Student: The target is ribulose-phosphate 3-epimerase, an enzyme of the pentose phosphate pathway.

Its sequence is: MLSADFSALGAALAAVEEAGADLIHLDVMDGHFVPNITIGPLVVKALRPLTRLPLDCHLMISEPQRYIEAFLRAGADMISVHVEAEQHLQRALAMIRDGGAKAGIAINPATSADTLAEALVYCDYVLVMTVNPGFGGQKFLQPSVEKVRRIAGMIRERNLDVAIEVDGGIDRNTAPAIVEAGAEILVAGTAVFGQSDRSEAITQLKRRS

The starting 75-residue minibinder is: FSFTEEGDARDQRPLAIAIDERTLILRVFDDEGRPVFYEMTPERSREVSRDEANRLVAAAPGDFAFPLSAAVRPN

A model of the two together, with the target as the first chain:
């Protein structure tokens, strides 16, 4: 049985859950402009029995509608698609919600918050990239703080139940300003996994001050 | 698959590779931006060099390599 083949992965997931992580974030890339490709639905399926945490799938792929059902069947709890990648965004978001997952809209650093004006009523969360996705070595982009604040204002003005997630360069130094601006979900890779004390790292990220 | 300086520059997200039923290789970056590699089993984890990580990956059959992040909700 394949489930017995992932005991080390299960232990790693349990450790971050015990340290206080609230979600497992999975970046899915199709190699369209970068030679990196991940096996998204198969990875989600392998992780599903290993953790109770929500599986938060960020689809950095072309034509994401083609793959939404596969991620749903694999056990994804949250699925985000890029506004820049999907020509029929409302339909894609509806497919995600109809499948029982939370539907997210991801946007790149240079994509204006105004692009969300019509789409916000169809999603459960917005994923604001605070670095360009798929490229390494990037630092947190400070203008993202004001973009998050603007999106939070758009959500509040219309009394919508939409969360703001941020990903890219999030650590104990960058988190306070972006949380104050309205971010409710902080994706952190290095700031958590690069620390010997992951529980302390997560505690620091969760502090509002 | 192999861990290279060029690959590190392209994507600095934590990267996990399951190399057998009990062992995971994890590449992360420390606060100074230097890559750090771990060999992890359910019982322990230990820091290994890039060369050792690559030897362990090379000895494994085809495996999953995927970016792994955690997300948190602030208090």
């Amino acid at each position: 049985m394949l489930s017995a083949d992932f005991s080390a992965l299960g232990a790693a997931l349990a450790a971050v859950e015990e340290a206080g992580a609230d979600l497992i974030h999975l970046d899915v890339m199709d190699g369209h402009f970068v030679p990196n490709i991940t096996i998204g639905p198969l990875v989600v399926k392998a992780l599903r029995p290993l953790t109770r945490l929500p599986l938060d799938c960020h689809l950095m792929i072309s034509e994401p509608q083609r793959y939404i059902e596969a991620f749903l069947r694999a056990g994804a709890d949250m699925i985000s698609v890029h506004v820049e990648a999907e020509q029929h965004l409302q339909r894609a978001l509806a497919m995600i919600r109809d499948g029982g997952a939370k539907a997210g809209i991801a946007i790149n650093p240079a994509t204006s918050a105004d692009t969300l004006a019509e789409a916000l009523v169809y999603c459960d969360y917005v994923l604001v990239m605070t670095v360009n996705p798929g490229f390494g070595g990037q630092k947190f982009l400070q203008p993202s703080v004001e973009k998050v604040r603007r999106i939070a204002g758009m959500i509040r003005e219309r009394n919508l139940d939409v969360a703001i997630e941020v990903d890219g360069g999030i650590d104990r130094n960058t988190a306070p300003a972006i949380v104050e601006a309205g971010a409710e979900i902080l994706v952190a890779g290095t700031a958590v996994f690069g620390q010997s004390d992951r529980s302390e790292a997560i505690t620091q990220l969760k502090r509002r001050s | 698959f192999s861990f290279t300086e060029e690959g590190d520059a392209r994507d600095q997200r934590p990267l996990a590779i399951a190399i057998d039923e009990r062992t995971l290789i994890l590449r992360v970056f420390d606060d100074e931006g230097r890559p750090v590699f771990y060999e992890m089993t359910p019982e322990r984890s230990r820091e290994v060099s890039r060369d050792e990580a690559n030897r362990l990956v090379a000895a494994a059959p085809g495996d999953f390599a995927f970016p792994l992040s955690a997300a948190v909700r602030p208090n």

Where does it sit?

Tutor: The binder's last strand pairs with two target segments, Asp22 to His25 and Leu186 to Ala188, while other binder residues reach nearby helices and loops. All structures and effects on binding here are a prediction model's estimates, not measurements.

Student: The first trial is E21I. What does that mutation replace?

Tutor: Binder Glu21, in a loop, hydrogen-bonds to target Ser7 and lies against the like-charged Asp5. The variant is inferior by the score to the template, meaning the best design so far. It has no reliable pose, so the cause is unclear.

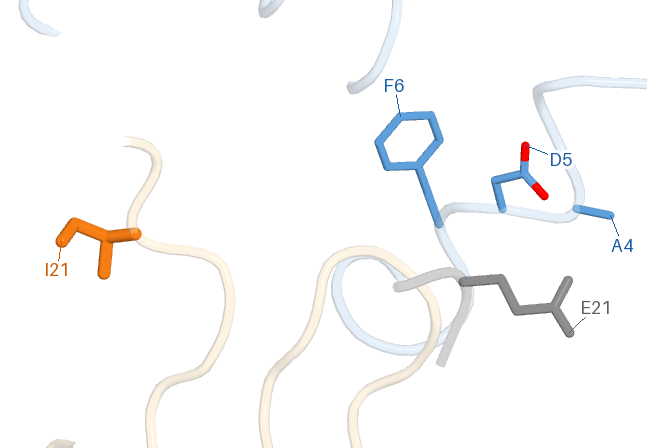
E21I overlaid on the earlier pose near target Asp5, with the old side chain gray, the new one orange and target residues blue. Dashes in these pictures mark polar contacts in a single prediction; only those that persist from model to model count as bonds in the text.

Student: What about D11E with A70V?

Tutor: Binder loop residue Asp11 grazes target Met29, Asn36 and Gly136; Ala70, in the last strand, pairs with target Ala188 and touches Phe193. Predicted binding is essentially unchanged, so the template stays. In a shifted pose, Glu11 has no steady partner and Val70 adds target Val16, Ala21 and Val192, suggesting room for a slightly larger nonpolar group.

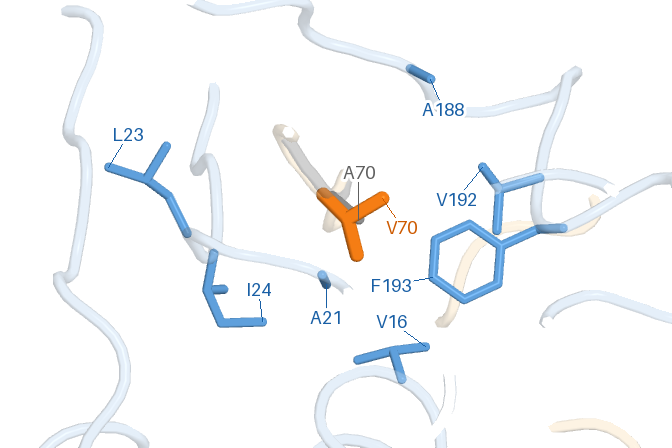
A70V among target Val16, Ala21, Val192 and Phe193.

Student: And A9D with S69R?

Tutor: Ala9, in the binder's first helix, skims target Gly136 and Gly137, while strand residue Ser69 pairs with target His25. The combination is computed to be unfavorable. No dependable pose emerges, and neither new charge can be blamed alone.

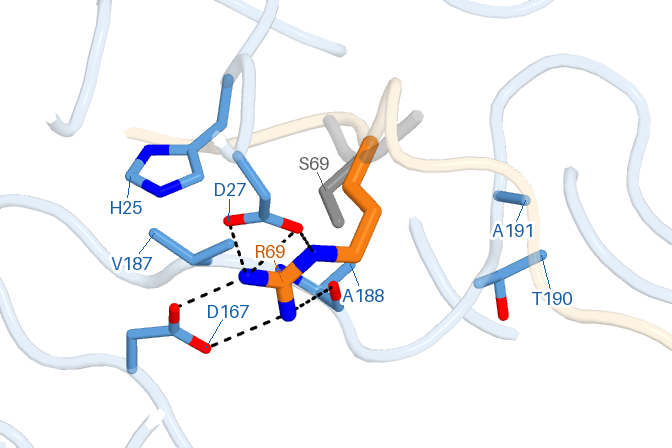
S69R near target His25, Asp27 and Asp167.

Student: How do E21R and A71Q fare together?

Tutor: Glu21 sits by target Asp5 and Ser7. Binder strand residue Ala71 pairs with target Asp22 and Leu23 and rests against Leu23 and Val187. Predicted binding is greatly reduced, and placement becomes uncertain. Glutamine may fit that greasy spot poorly, though the arginine could contribute.

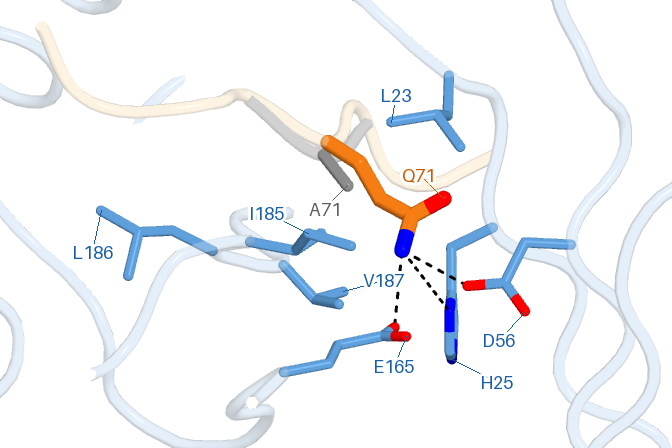
A71Q beside target Leu23, Ile185 and Val187.

Student: What happens with F66T and L68I?

Tutor: Both lie in the binder's last strand, Phe66 against target Leu9 and Val43, Leu68 against target Phe193. The pair is predicted to stabilize the complex greatly and becomes the template. The pose shifts, putting Thr66 on target Leu26 and Val43, and Ile68 on target Leu47. Beta-branched residues favor strands and may seat this one better, but their shares cannot be separated.

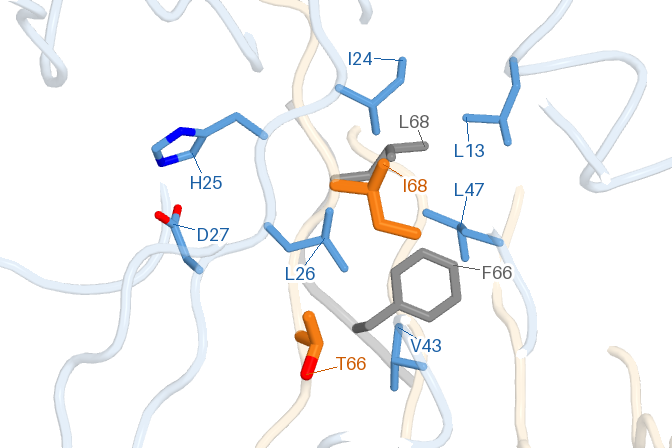
F66T and L68I with target Leu26, Val43 and Leu47.

Student: What does A71I do?

Tutor: Ala71 still nestles against target Leu23 and Val187. The variant is far inferior by the score. Isoleucine keeps the backbone bonds and adds target His25, Asp56 and Ile185, so extra contact is no guarantee. Its bulk may crowd the site.

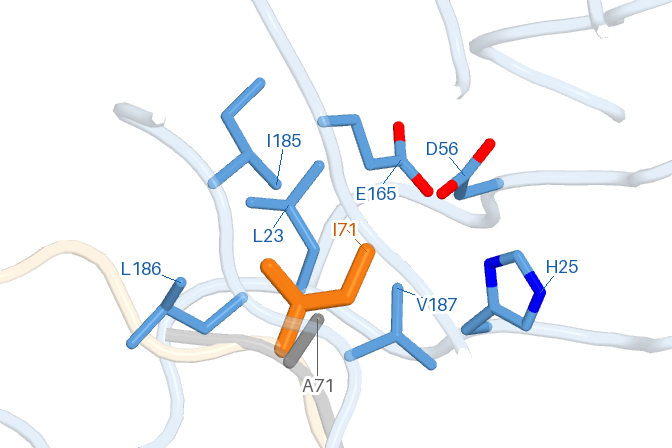
A71I among target Leu23, His25, Asp56 and Val187.

Student: And the trial of D11N with I68K?

Tutor: Asp11 now hydrogen-bonds to the backbone of target Gly136 and touches Thr190; Ile68 meets target Leu47. The pair is predicted to be very harmful and yields no trustworthy pose. Lysine plausibly suits that nonpolar patch badly, although losing the aspartate may matter too.

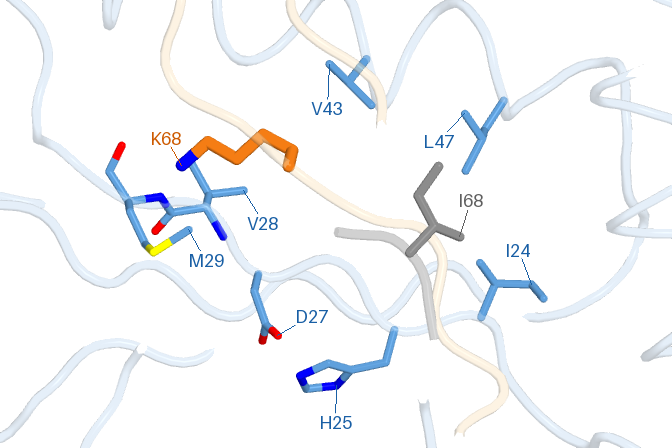
I68K overlaid on the earlier pose near target Val43 and Leu47.

Student: What about S69Y with A70K?

Tutor: Binder Ser69 pairs with target His25, while Ala70 pairs with target Ala188 and touches Val16. The mutations are computed to be highly unfavorable, leaving the pose unresolved. Two large side chains may obstruct strand pairing.

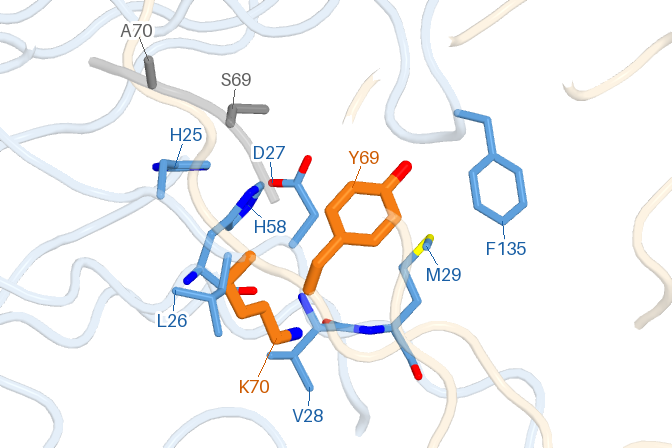
S69Y and A70K overlaid on the earlier pose near target His25, Asp27 and Met29.

Student: How about A16F with V72K?

Tutor: Ala16, in the binder's first strand, touches target Val43. Val72, in its last, pairs with target Leu186 and fits against Leu186, Ile202 and Lys206. Predicted binding is sharply reduced, with no convincing placement. Burying a charge near target Lys206 could be responsible, as could the phenylalanine's bulk.

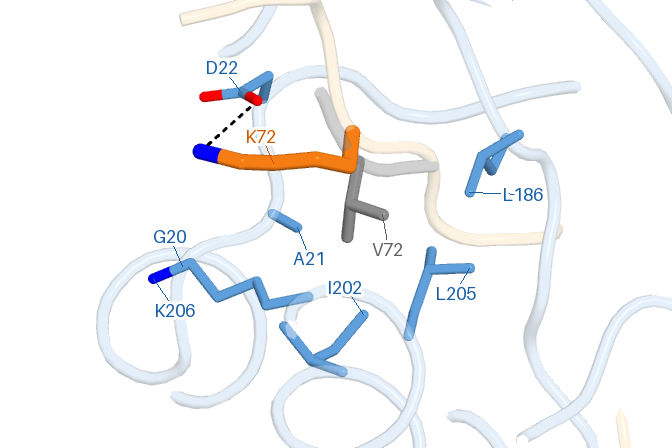
V72K beside target Leu186, Ile202 and Lys206.

Student: What comes of V28L?

Tutor: Val28, in the binder's second strand, only brushes target Ala8. The mutation is predicted to be helpful and is carried forward. Leucine settles against that alanine, probably through longer reach, and binder Leu24 gains target Ala46.

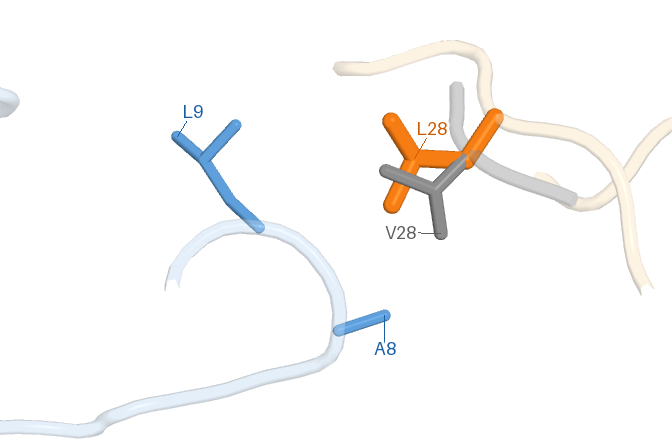
V28L beside target Ala8 and Leu9.

Student: And T66R?

Tutor: Binder Thr66 lies against target Leu26 and Val43. Arginine is predicted to destabilize the complex severely. It merely skims target Asp27 and Thr38, and binder Arg13 loses its salt bridge to target Asp27. A long, charged chain seems unable to replace the compact packing.

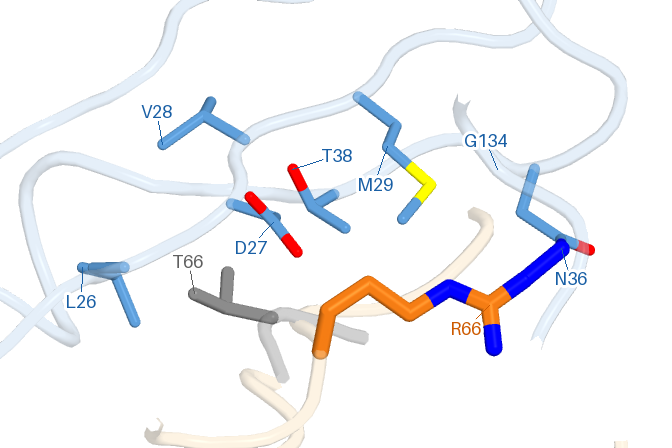
T66R near target Leu26, Asp27 and Thr38.

Student: What does A71N give?

Tutor: It replaces the methyl group facing target Leu23 and Val187, and is far inferior by the score, with no settled pose. Since polar and nonpolar replacements both fare badly, size is the likely constraint.

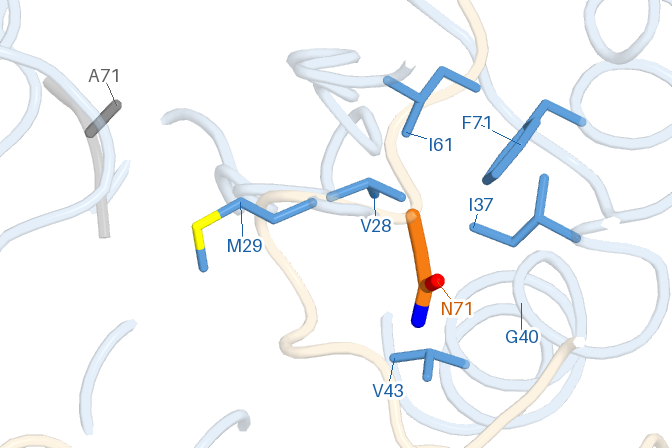
A71N overlaid on the earlier pose, with target Val28, Met29 and Val43.

Student: What about D63I?

Tutor: Binder loop residue Asp63 touches target Ile39 and hydrogen-bonds to the backbone of Gly40. Predicted binding is improved, and this becomes the template. Ile63 forms a backbone hydrogen bond with target Gly31, while binder Phe64 takes over target Ile39 and Gly40. The benefit may come from this local rearrangement more than from isoleucine's own packing.

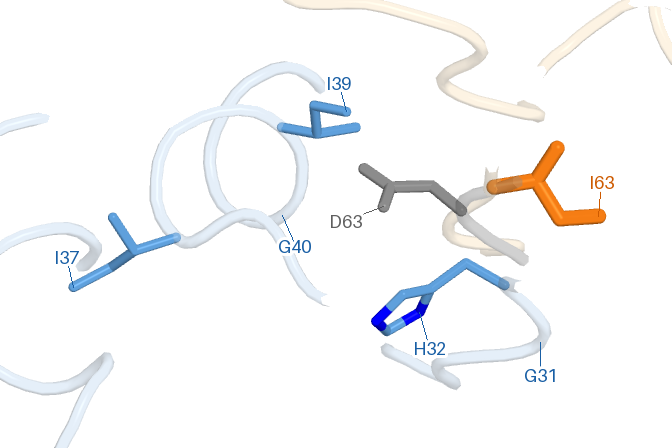
D63I near target Gly31, Ile39 and Gly40.

Student: How does D11F compare?

Tutor: Asp11 rests on target Gly136 and bonds to its backbone. Phenylalanine is computed to be strongly unfavorable. It finds no lasting contact and the pose shifts, perhaps because the lost hydrogen bond helps position the loop in this template.

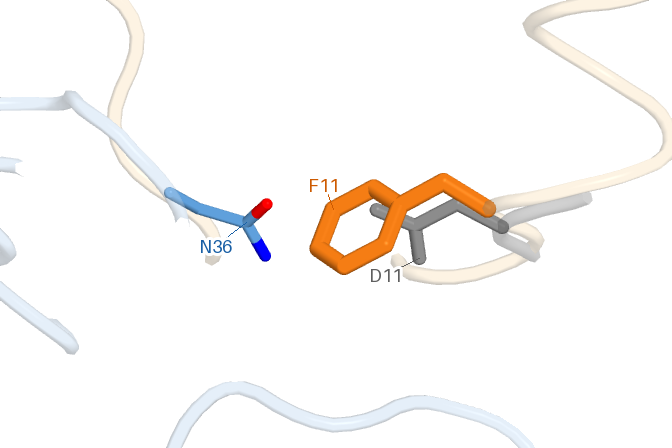
D11F near target Asn36, with the old binder overlaid on the new pose.

Student: And V72L?

Tutor: Val72 sits among target Leu186, Ile202 and Lys206. Leucine is predicted to be harmful. It keeps the backbone pairing and reaches target Ala21 and Leu205, but the pose moves and binder Arg13 loses its salt bridge. The pocket appears sized for valine.

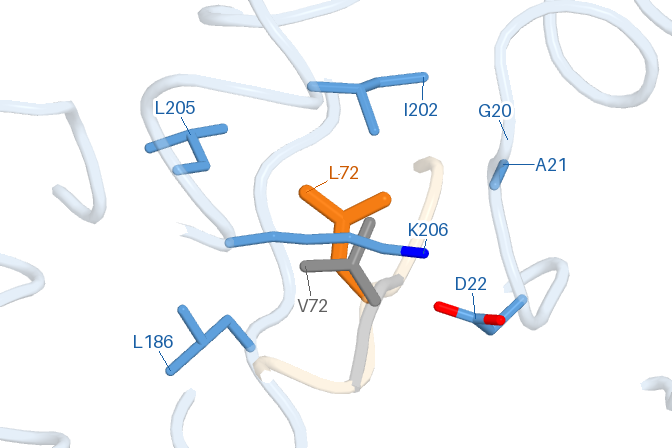
V72L among target Ala21, Ile202, Leu205 and Lys206.

Student: What happens with E21H?

Tutor: In this template, Glu21 touches and hydrogen-bonds to target Thr38. Predicted binding is greatly reduced. The binder shifts, and His21 makes a backbone bond with target Ala8 instead. Glutamate may help orient this loop, though its partners vary with the pose.

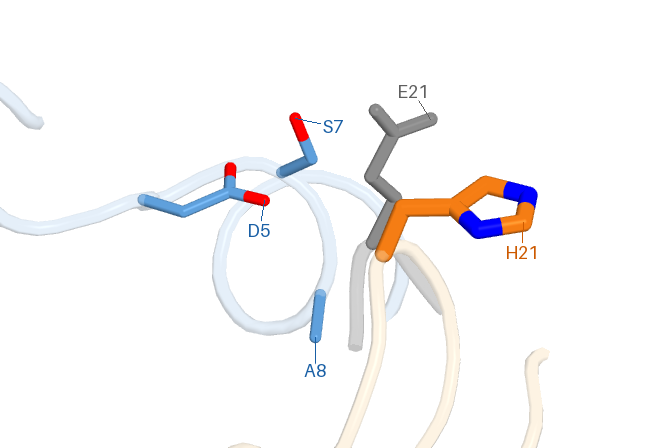
E21H near target Asp5, Ser7 and Ala8, with the old binder overlaid on the new pose.

Student: What about A18R?

Tutor: Ala18, in the binder's first strand, rests on target Leu42. The mutation is predicted to destabilize the complex. Arginine keeps that contact and bonds to the backbone of target Thr38, but binder Phe64 loses target Gly40 and Tyr67, which may outweigh the gain.

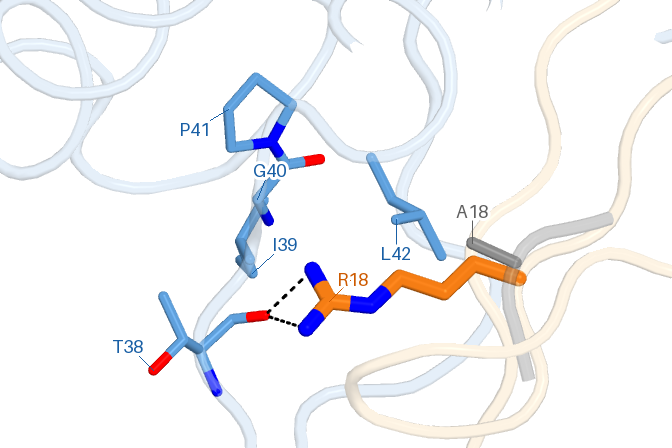
A18R beside target Thr38 and Leu42.

Student: And M40V?

Tutor: Met40, in the binder's third strand, leans on target Leu9. Valine is computed to be very unfavorable. It meets target Leu50 in an altered pose, so methionine's reach may help hold the template's arrangement.

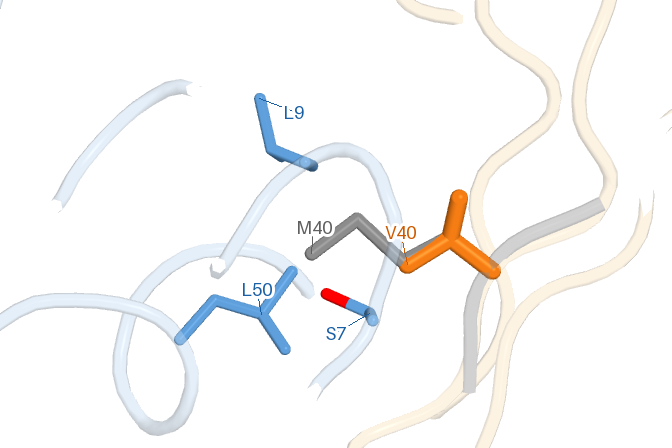
M40V near target Leu9 and Leu50, with the old binder overlaid on the new pose.

Student: Which design is best overall?

Tutor: The one carrying F66T, L68I, V28L and D63I, which is far superior to the start by the score and has a confidently predicted interface.

Its sequence is: FSFTEEGDARDQRPLAIAIDERTLILRLFDDEGRPVFYEMTPERSREVSRDEANRLVAAAPGIFATPISAAVRPN

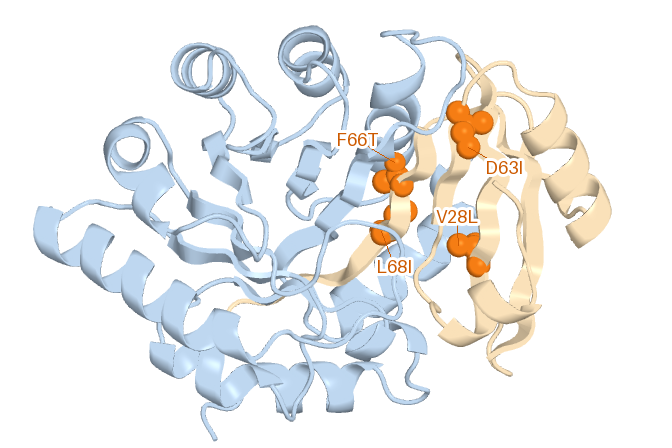
The final complex, with the target pale blue, the binder pale orange and side chains differing from the start as orange spheres.

Student: What does this target want from a binder?

Tutor: The predictions favor a strand, binder positions 64 to 72, whose backbone pairs with the target's strands. They favor Phe64 against target Ile39 and Tyr67, compact beta-branched residues at binder positions 66 and 68 facing target Leu26, Val43 and Leu47, and the binder's small Ala71 and snug Val72.

Around that strand, they favor nonpolar reach from binder Leu28 and Met40 toward target Ala8 and Leu9, isoleucine over aspartate at binder position 63, and hydrogen bonds from binder Asp11 and Glu21 to target Gly136 and Thr38. They disfavor enlarging binder positions 71 or 72, shortening Met40, and placing arginine at 18 or 66. Every trial that puts lysine or arginine into the pairing strand is predicted to be harmful, though most include a second mutation.